The target is a DUF7704 domain-containing protein from Xylariales.

Target sequence: MSTTIPLAYRLTFHWAEPLMATGGAVQALFAPQDLLRLELPSVPYTAAIYPLFPQHAGAWLMLAFHDAVTLRLYPDDVRVWKLVLGAGILSDLGYVYSLFVGMGGAARFLNPGAWSAGEAFTVVTTVVPLAVKVAFELGVGLGEGKGKGKGKGVGRGKGAGGKKVR

Starting minibinder sequence: GDADDLADLVDFLRDDDVDGAERNRVIYTLFFALFALLDPATDLIFARNDDDASDEDIAEAASNLRAQARSNHRTFKRVARYIRRRR

This is the structural model for those sequences.
């Protein structure tokens, strides 16, 4: 039984998600009006709300660090992955709620036909990674808890080295 | 030099007249290159901590990291040239 985390999860959380979070953080710091226009195009940017954007940038960089770096340093540790992605789920739920409120509530949020291109992009790029995180927490594709005795996967790369303290 | 190129990049990122899609292409080009260092770096960390890794394995991992760093610097210079020419 291999504990190798499937490629789809590794591409999502080593690359796609943290790149988007880092890019969003840079936009929040340097071009918050562009970020707001993309995410909530009907909401005007004013300089009075700028201070909220560095707070979001900081939080997004923290999550991007754990996805991009921590999950690379523990590439086969499903428990570490579940903790990191669980924190990401909490963040995603808050963001989904902010989109729900900012898009005008259930009438618009649940009506994809009325979404602008920016709203559609933002909702999809939030909900899809959220669904993937939930799938990970549920063990989809991980092979958890299926065996009474553990089988060994063959064809996975080598990684067995024993470390010794000298 | 590289300090001037970095200053030009910061000015570009803050420029209200730059189209958002163009700004995003520059941002993601540079961060994709930065993220490309992460796999070679972790490979080197793992090779140095693996008692079964040969000196040749460690040298190969270090060479891969150096090659990626050189590629990243070329990408940075290409972006800096793009920014200067569009002015």
């Amino acid at each position: 039984m291999s504990t190798t985390i499937p490629l789809a999860y590794r591409l999502t959380f080593h690359w796609a998600e943290p790149l988007m979070a880092t890019g969003g953080a840079v936009q929040a710091l340097f071009a918050p009006q562009d970020l707001l226009r993309l995410e909530l195009p009907s909401v005007p940017y004013t300089a009075a709300i700028y201070p909220l954007f560095p707070q979001h940038a900081g939080a997004w960089l923290m999550l991007a660090f754990h996805d991009a770096v921590t999950l690379r340093l523990y590439p086969d540790d499903v428990r570490v992955w579940k903790l990191v992605l669980g924190a990401g789920i909490l963040s995603d739920l808050g963001y989904v709620y902010s989109l729900f409120v900012g898009m005008g509530g259930a009438a618009r949020f649940l009506n994809p036909g009325a979404w602008s291109a920016g709203e559609a992009f933002t909702v999809v790029t939030t909900v899809v990674p959220l669904a993937v995180k939930v799938a990970f927490e549920l063990g989809v594709g991980l092979g958890e808890g299926k065996g009474k005795g553990k089988g060994k996967g063959v064809g996975r790369g080598k990684g067995a080295g024993g470390k010794k303290v000298r | 030099g590289d300090a001037d190129d970095l200053a030009d990049l910061v000015d570009f990122l803050r420029d209200d007249d730059v189209d958002g899609a163009e700004r995003n292409r520059v941002i993601y080009t540079l961060f994709f290159a930065l993220f490309a260092l992460l796999d070679p770096a972790t490979d080197l960390i793992f090779a140095r901590n693996d008692d079964d890794a040969s000196d040749e394995d460690i040298a190969e991992a270090a060479s891969n990291l150096r090659a990626q760093a050189r590629s990243n610097h070329r990408t940075f210079k290409r972006v800096a040239r793009y920014i200067r020419r569009r002015r």

Every structure and outcome here is a computed prediction, with no assay behind it.

If we introduce Y28L and L38I, both in the binder's second helix, the prediction is looser binding than at the start. Tyr28 originally lies against the target's Leu19, Met20 and Gly23, and Leu38 against its Ala68 and Arg72. The variant has no reliable placement on the target. Leucine may cover less surface than the tyrosine ring, or isoleucine's branching may fit poorly, but the two effects cannot be separated.

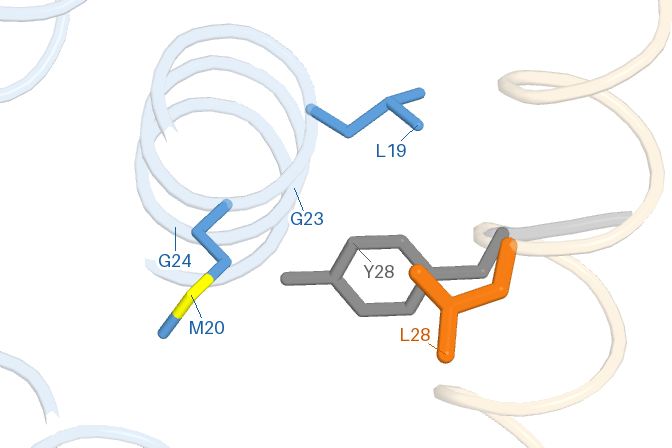
Y28L laid onto the earlier pose, with the old side chain gray, the new one orange, and target Leu19, Met20, Gly23 and Gly24 blue. Only one of the repeated predictions is pictured each time, with dashes for its possible hydrogen bonds; the description keeps to bonds found in a majority of the models.

The affinity of the N24S, A36Y variant is estimated to be lower than that of the starting design. On helix 2, Asn24 hydrogen bonds to target Gln27, while Ala36 only grazes target Trp15. With both changed, the binding mode becomes uncertain. Serine may be too short to keep the hydrogen bond, and tyrosine may be too bulky for the space beside the tryptophan.

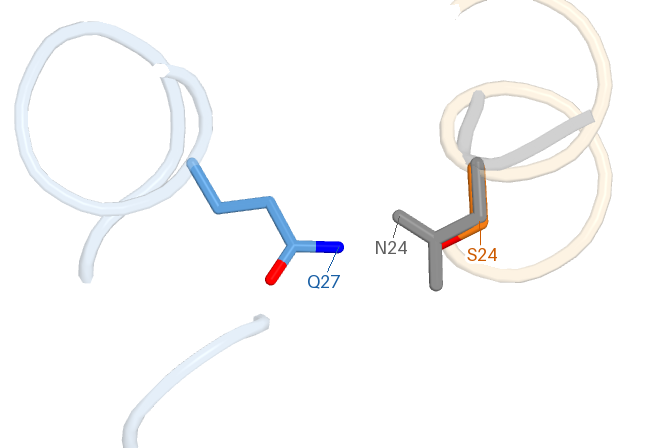
N24S laid onto the earlier pose, with target Gln27.

If N49W is made, binding is likely to be poorer. Asn49, far along helix 2, has no steady contact with the target, yet tryptophan here leaves the binder without a convincing docked position. No existing contact explains this. The starting design remains the best design so far.

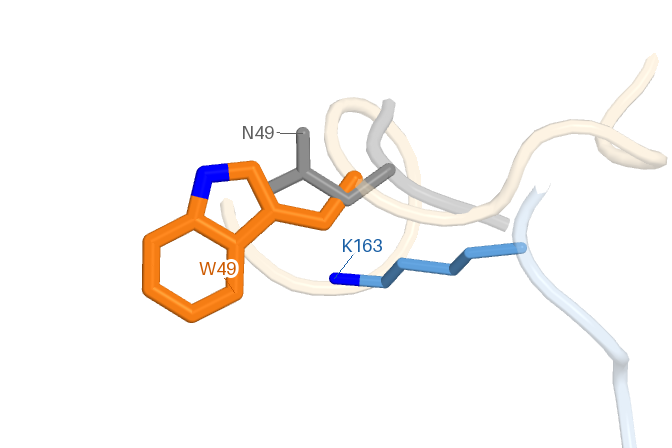
N49W overlaid on the earlier pose, with target Lys163.

Comparing N24D plus F32R with the best design so far, the predicted advantage goes to the existing design. The substitutions alter the hydrogen bond partner of target Gln27 and the ring resting on target Trp15, and no dependable complex emerges. Each puts a charge where there was a neutral side chain, which can be costly if binding shields it from water. Either could be responsible.

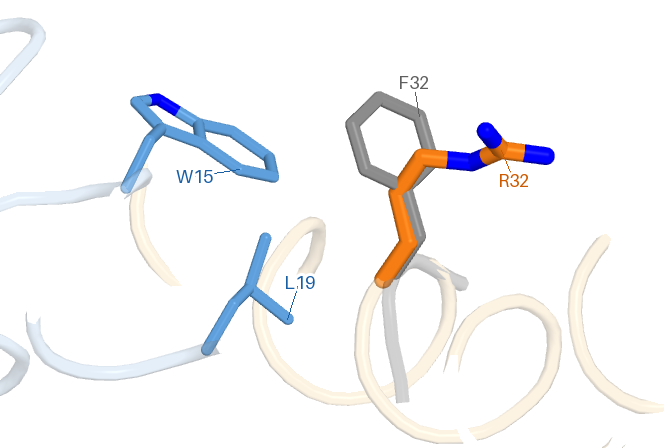
F32R overlaid on the earlier pose, with target Trp15 and Leu19.

If the binder is given D16P, it will likely bind the target better. Asp16, in the loop between the first two helices, hydrogen bonds to target Gln33, whereas proline only brushes that residue. Losing a hydrogen bond does not explain a gain. Proline might steady the loop, or removing a negative charge near target Asp34 might help. D16P is carried forward.

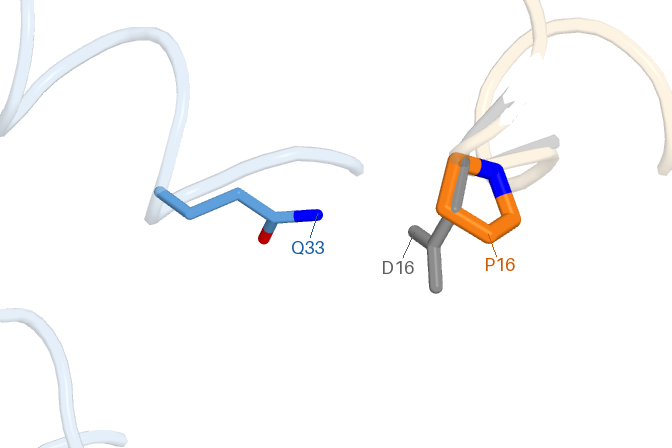
D16P with target Gln33.

If we add N49E to that design, we can expect steady binding. Neither asparagine nor glutamate holds a lasting contact with the target, so the added charge probably faces solvent. The substitution is not kept at this step.

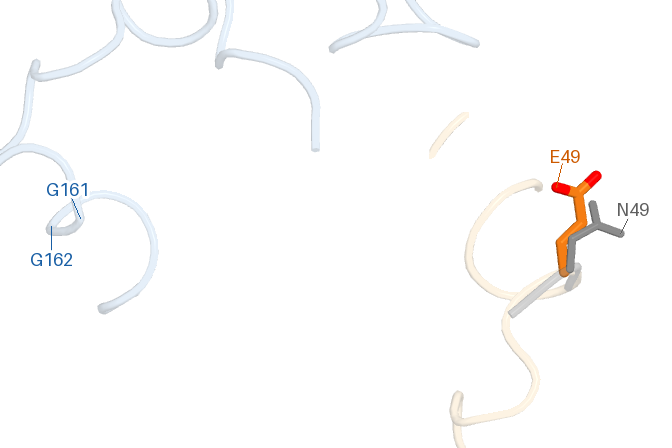
N49E with target Gly161 and Gly162.

The D39S variant's affinity is estimated to be far lower than that of the best design so far. Asp39 on helix 2 forms a salt bridge with target Arg72, and with serine the binder can no longer be placed with confidence. Serine is shorter and uncharged, so it cannot replace that pairing. Because this substitution comes alone, it is good evidence that the aspartate helps anchor the modelled interface.

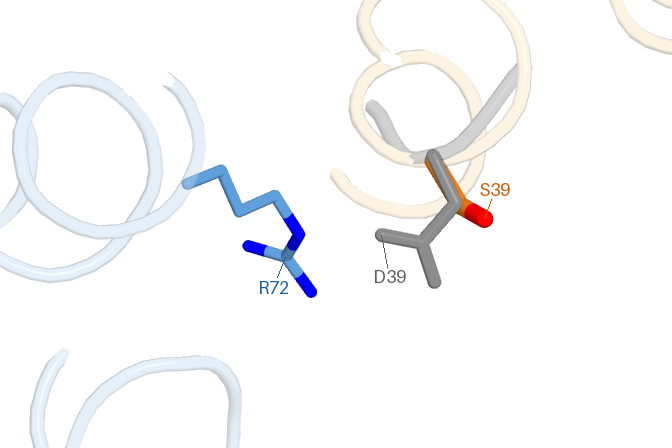
D39S laid onto the earlier pose, with target Arg72.

If Y28S and N49S are made together, binding is likely to be much poorer. The binder gives up the ring that covers target Leu19, Met20 and Gly23, and its docking becomes uncertain. A glycine leaves a hollow in a helix surface that a large side chain can fill and serine cannot. Y28S is therefore the natural suspect, although position 49 can matter without a steady contact, as N49W shows.

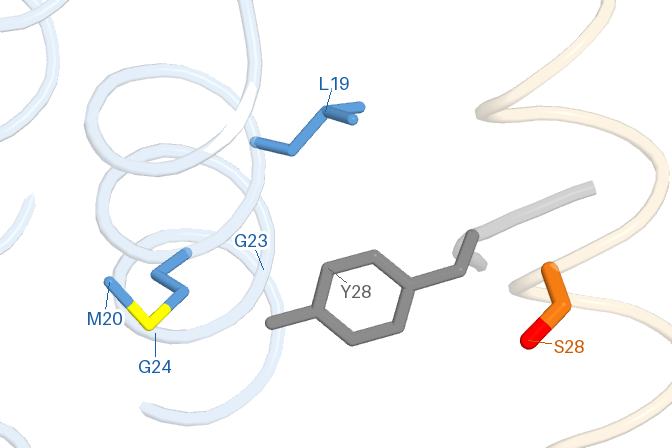
Y28S with target Leu19, Met20, Gly23 and Gly24.

Set R14E plus F32L against the best design so far, and predicted binding strongly favors the existing design. Before the change, Arg14 on helix 1 leans on target Phe30 and the binder's Phe32 meets target Trp15. Afterwards there is no trustworthy pose. Arginine's long chain and positive charge suit an aromatic face better than glutamate does, while leucine offers the tryptophan less flat surface. This design alone cannot divide the blame.

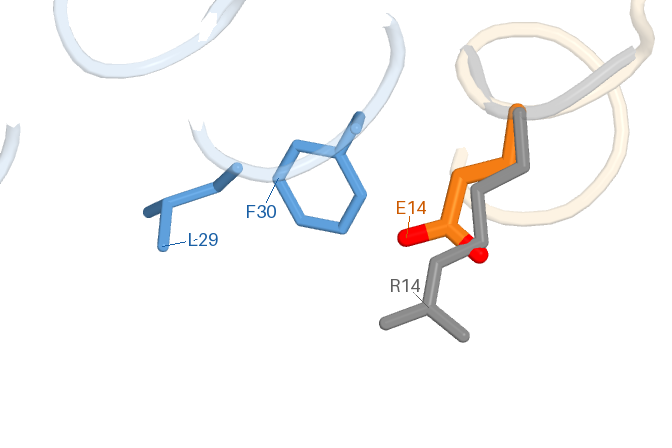
R14E overlaid on the earlier pose, with target Leu29 and Phe30.

Given R23M and N24R, the binder will likely bind much worse. These neighbors early in helix 2 supply a patch of polar contacts: Arg23 forms a salt bridge with target Asp34 and rests on target Ala31, while Asn24 pairs with target Gln27. The variant finds no clear seat. Methionine cannot make the salt bridge, and an arginine one position along, pointing roughly 100 degrees around the helix, apparently does not compensate.

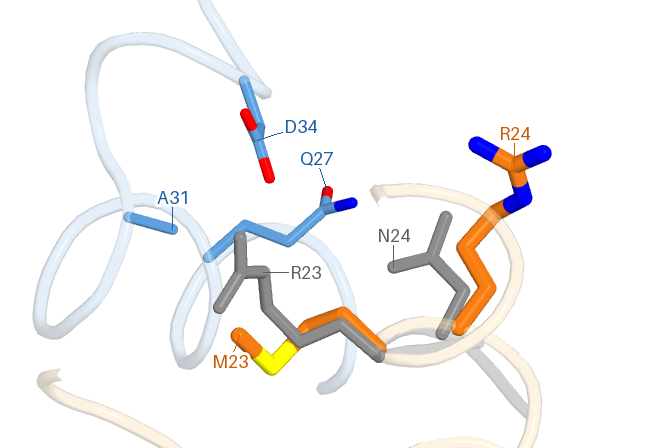
R23M and N24R laid onto the earlier pose, with target Gln27, Ala31 and Asp34.

If we introduce R23F and D39E, the prediction is much looser binding. This changes the binder's side of the salt bridges to target Asp34 and Arg72, and leaves the complex poorly defined. Phenylalanine has no charge to offer the aspartate. Glutamate keeps its charge, though its extra length could spoil the geometry. We cannot tell whether D39E would be tolerated alone.

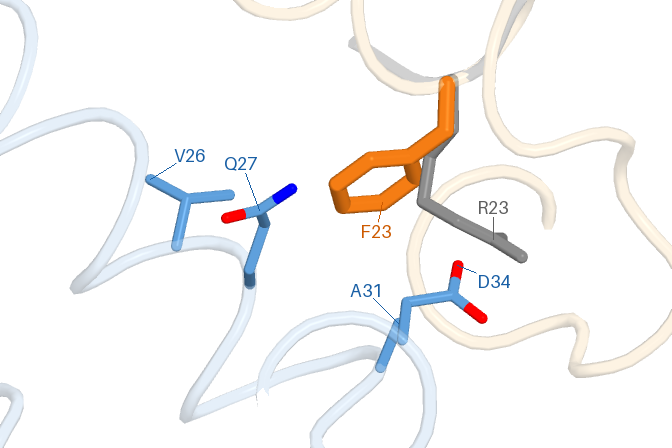
R23F overlaid on the earlier pose, with target Val26, Gln27, Ala31 and Asp34.

The P16S variant's affinity is estimated to be close to that of the best design so far. Serine, like proline, only skims target Gln33. Since a flexible residue does about as well in this loop as a rigid one, the earlier gain probably owes more to removing aspartate than to stiffening the backbone. Pro16 stays.

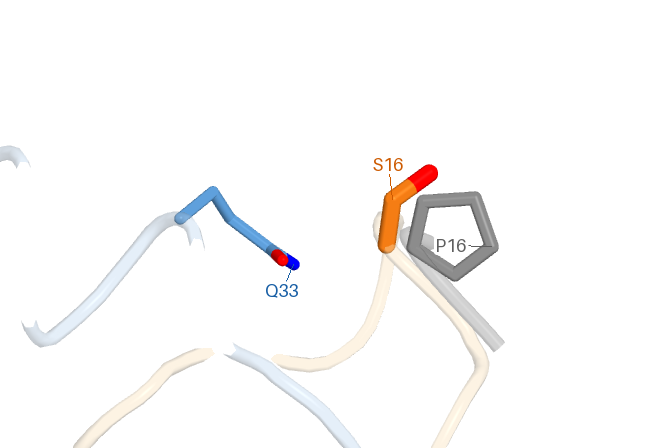
P16S with target Gln33.

If I27M and L38K are made, binding is likely to be far poorer. Ile27 sits against target Val26, and Leu38 against target Ala68 and Arg72, but the variant yields no reliable arrangement. Lysine would bring a positive charge next to the target's arginine, and methionine trades a compact side chain for a flexible one. Both are plausible costs, and neither is isolated here.

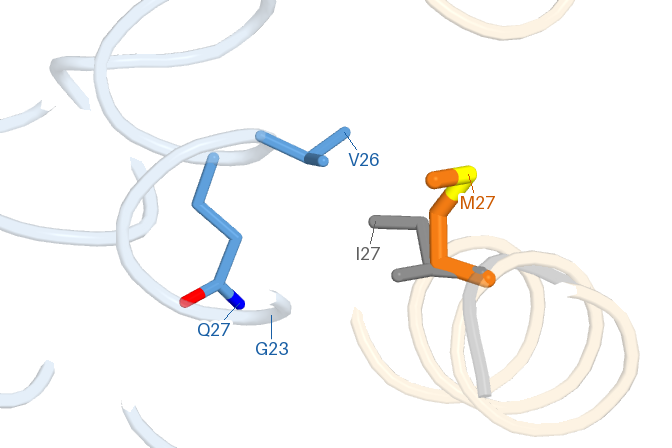
I27M laid onto the earlier pose, with target Gly23, Val26 and Gln27.

With F31L plus N49E against the best design so far, a large predicted advantage goes to the variant. Phe31, in the middle of the binding face of helix 2, contacts target Thr22 and Val26, and leucine keeps only Thr22. The binder's Tyr28 also loses touch with target Met20, and Glu49 has no steady partner.

Since N49E alone makes little difference, F31L probably drives the gain. The smaller side chain may let the helices sit together more comfortably, though the contacts themselves do not show why. Both substitutions are carried forward.

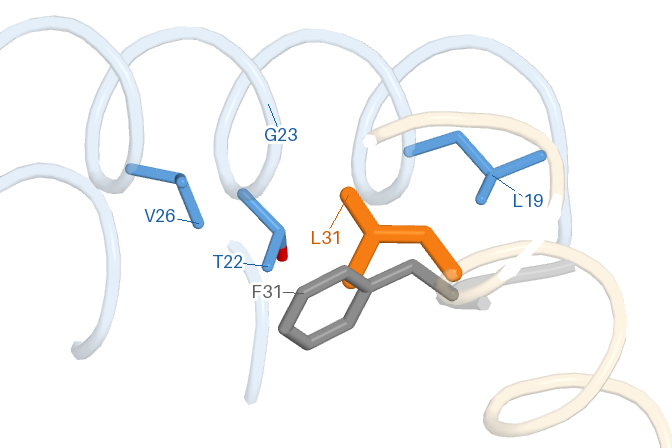
F31L with target Leu19, Thr22, Gly23 and Val26.

If this new binder is given F32N, it will likely bind about as well as before. Phe32 now rests against target Trp15 and Leu19, while asparagine hardly reaches either. The ring thus seems dispensable in this background. That shifts suspicion toward N24D and R14E in the earlier pairs, without clearing arginine or leucine at position 32. Phe32 is retained.

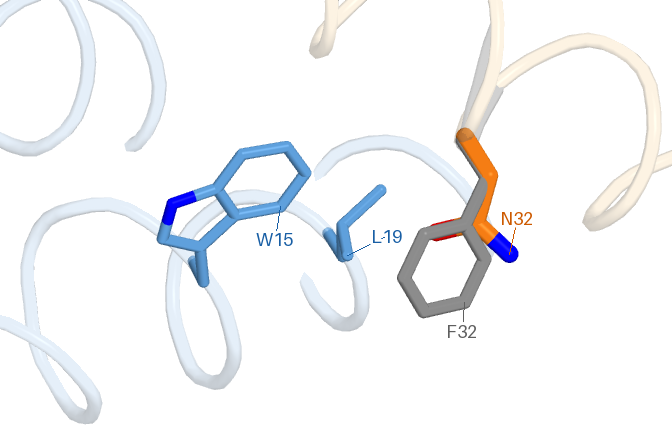
F32N with target Trp15 and Leu19.

If we introduce I27F, we can expect looser binding. The ring keeps isoleucine's contact with target Val26 and adds target Gly23, but the binder shifts. Its Leu31 gains target Leu19 and its Asp39 packs against target Arg72. Meanwhile its Leu13 and Arg14 come away from target Phe30, and its Arg23 from target Ala31. The larger side chain seems to lever one end of the interface open, so Ile27 stays.

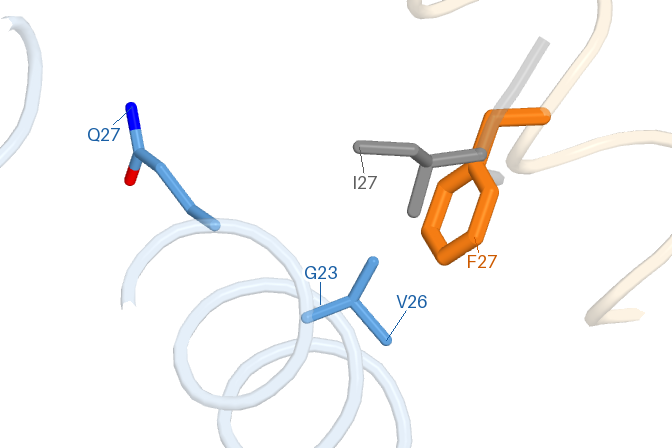
I27F with target Gly23, Val26 and Gln27.

The best design overall carries D16P, F31L and N49E. It has a confidently modelled interface and is predicted to bind far better than the start.

Final sequence: GDADDLADLVDFLRDPDVDGAERNRVIYTLLFALFALLDPATDLIFAREDDDASDEDIAEAASNLRAQARSNHRTFKRVARYIRRRR

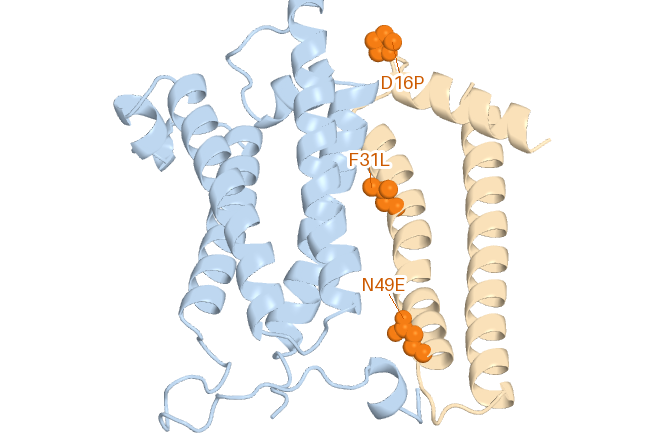
The whole final complex, with the target pale blue, the binder pale orange and the side chains that differ from the start as orange spheres.

For this target, the predictions favor a long helix with a hydrophobic middle and charged partners toward each end. The best-supported requirement is the binder's Asp39 opposite target Arg72. At the other end, Arg23 and Asn24 look worth keeping for target Asp34 and Gln27, as does Arg14, which joins Leu13 on target Phe30, though the evidence comes from paired substitutions.

In between, fit seems to count for more than bulk. The favored binder residues are isoleucine at 27 against target Val26, leucine at 31 against target Thr22, and probably a large ring at 28 over target Gly23 and leucine at 38 by target Ala68. The binder's Phe35, Thr42 and Phe46 complete the modelled face but are untested. Position 32 accepts phenylalanine or asparagine, position 16 proline or serine, and position 49 asparagine or glutamate. The predictions argue against breaking the salt bridges, and against phenylalanine at 27 or 31, aspartate at 16 and tryptophan at 49.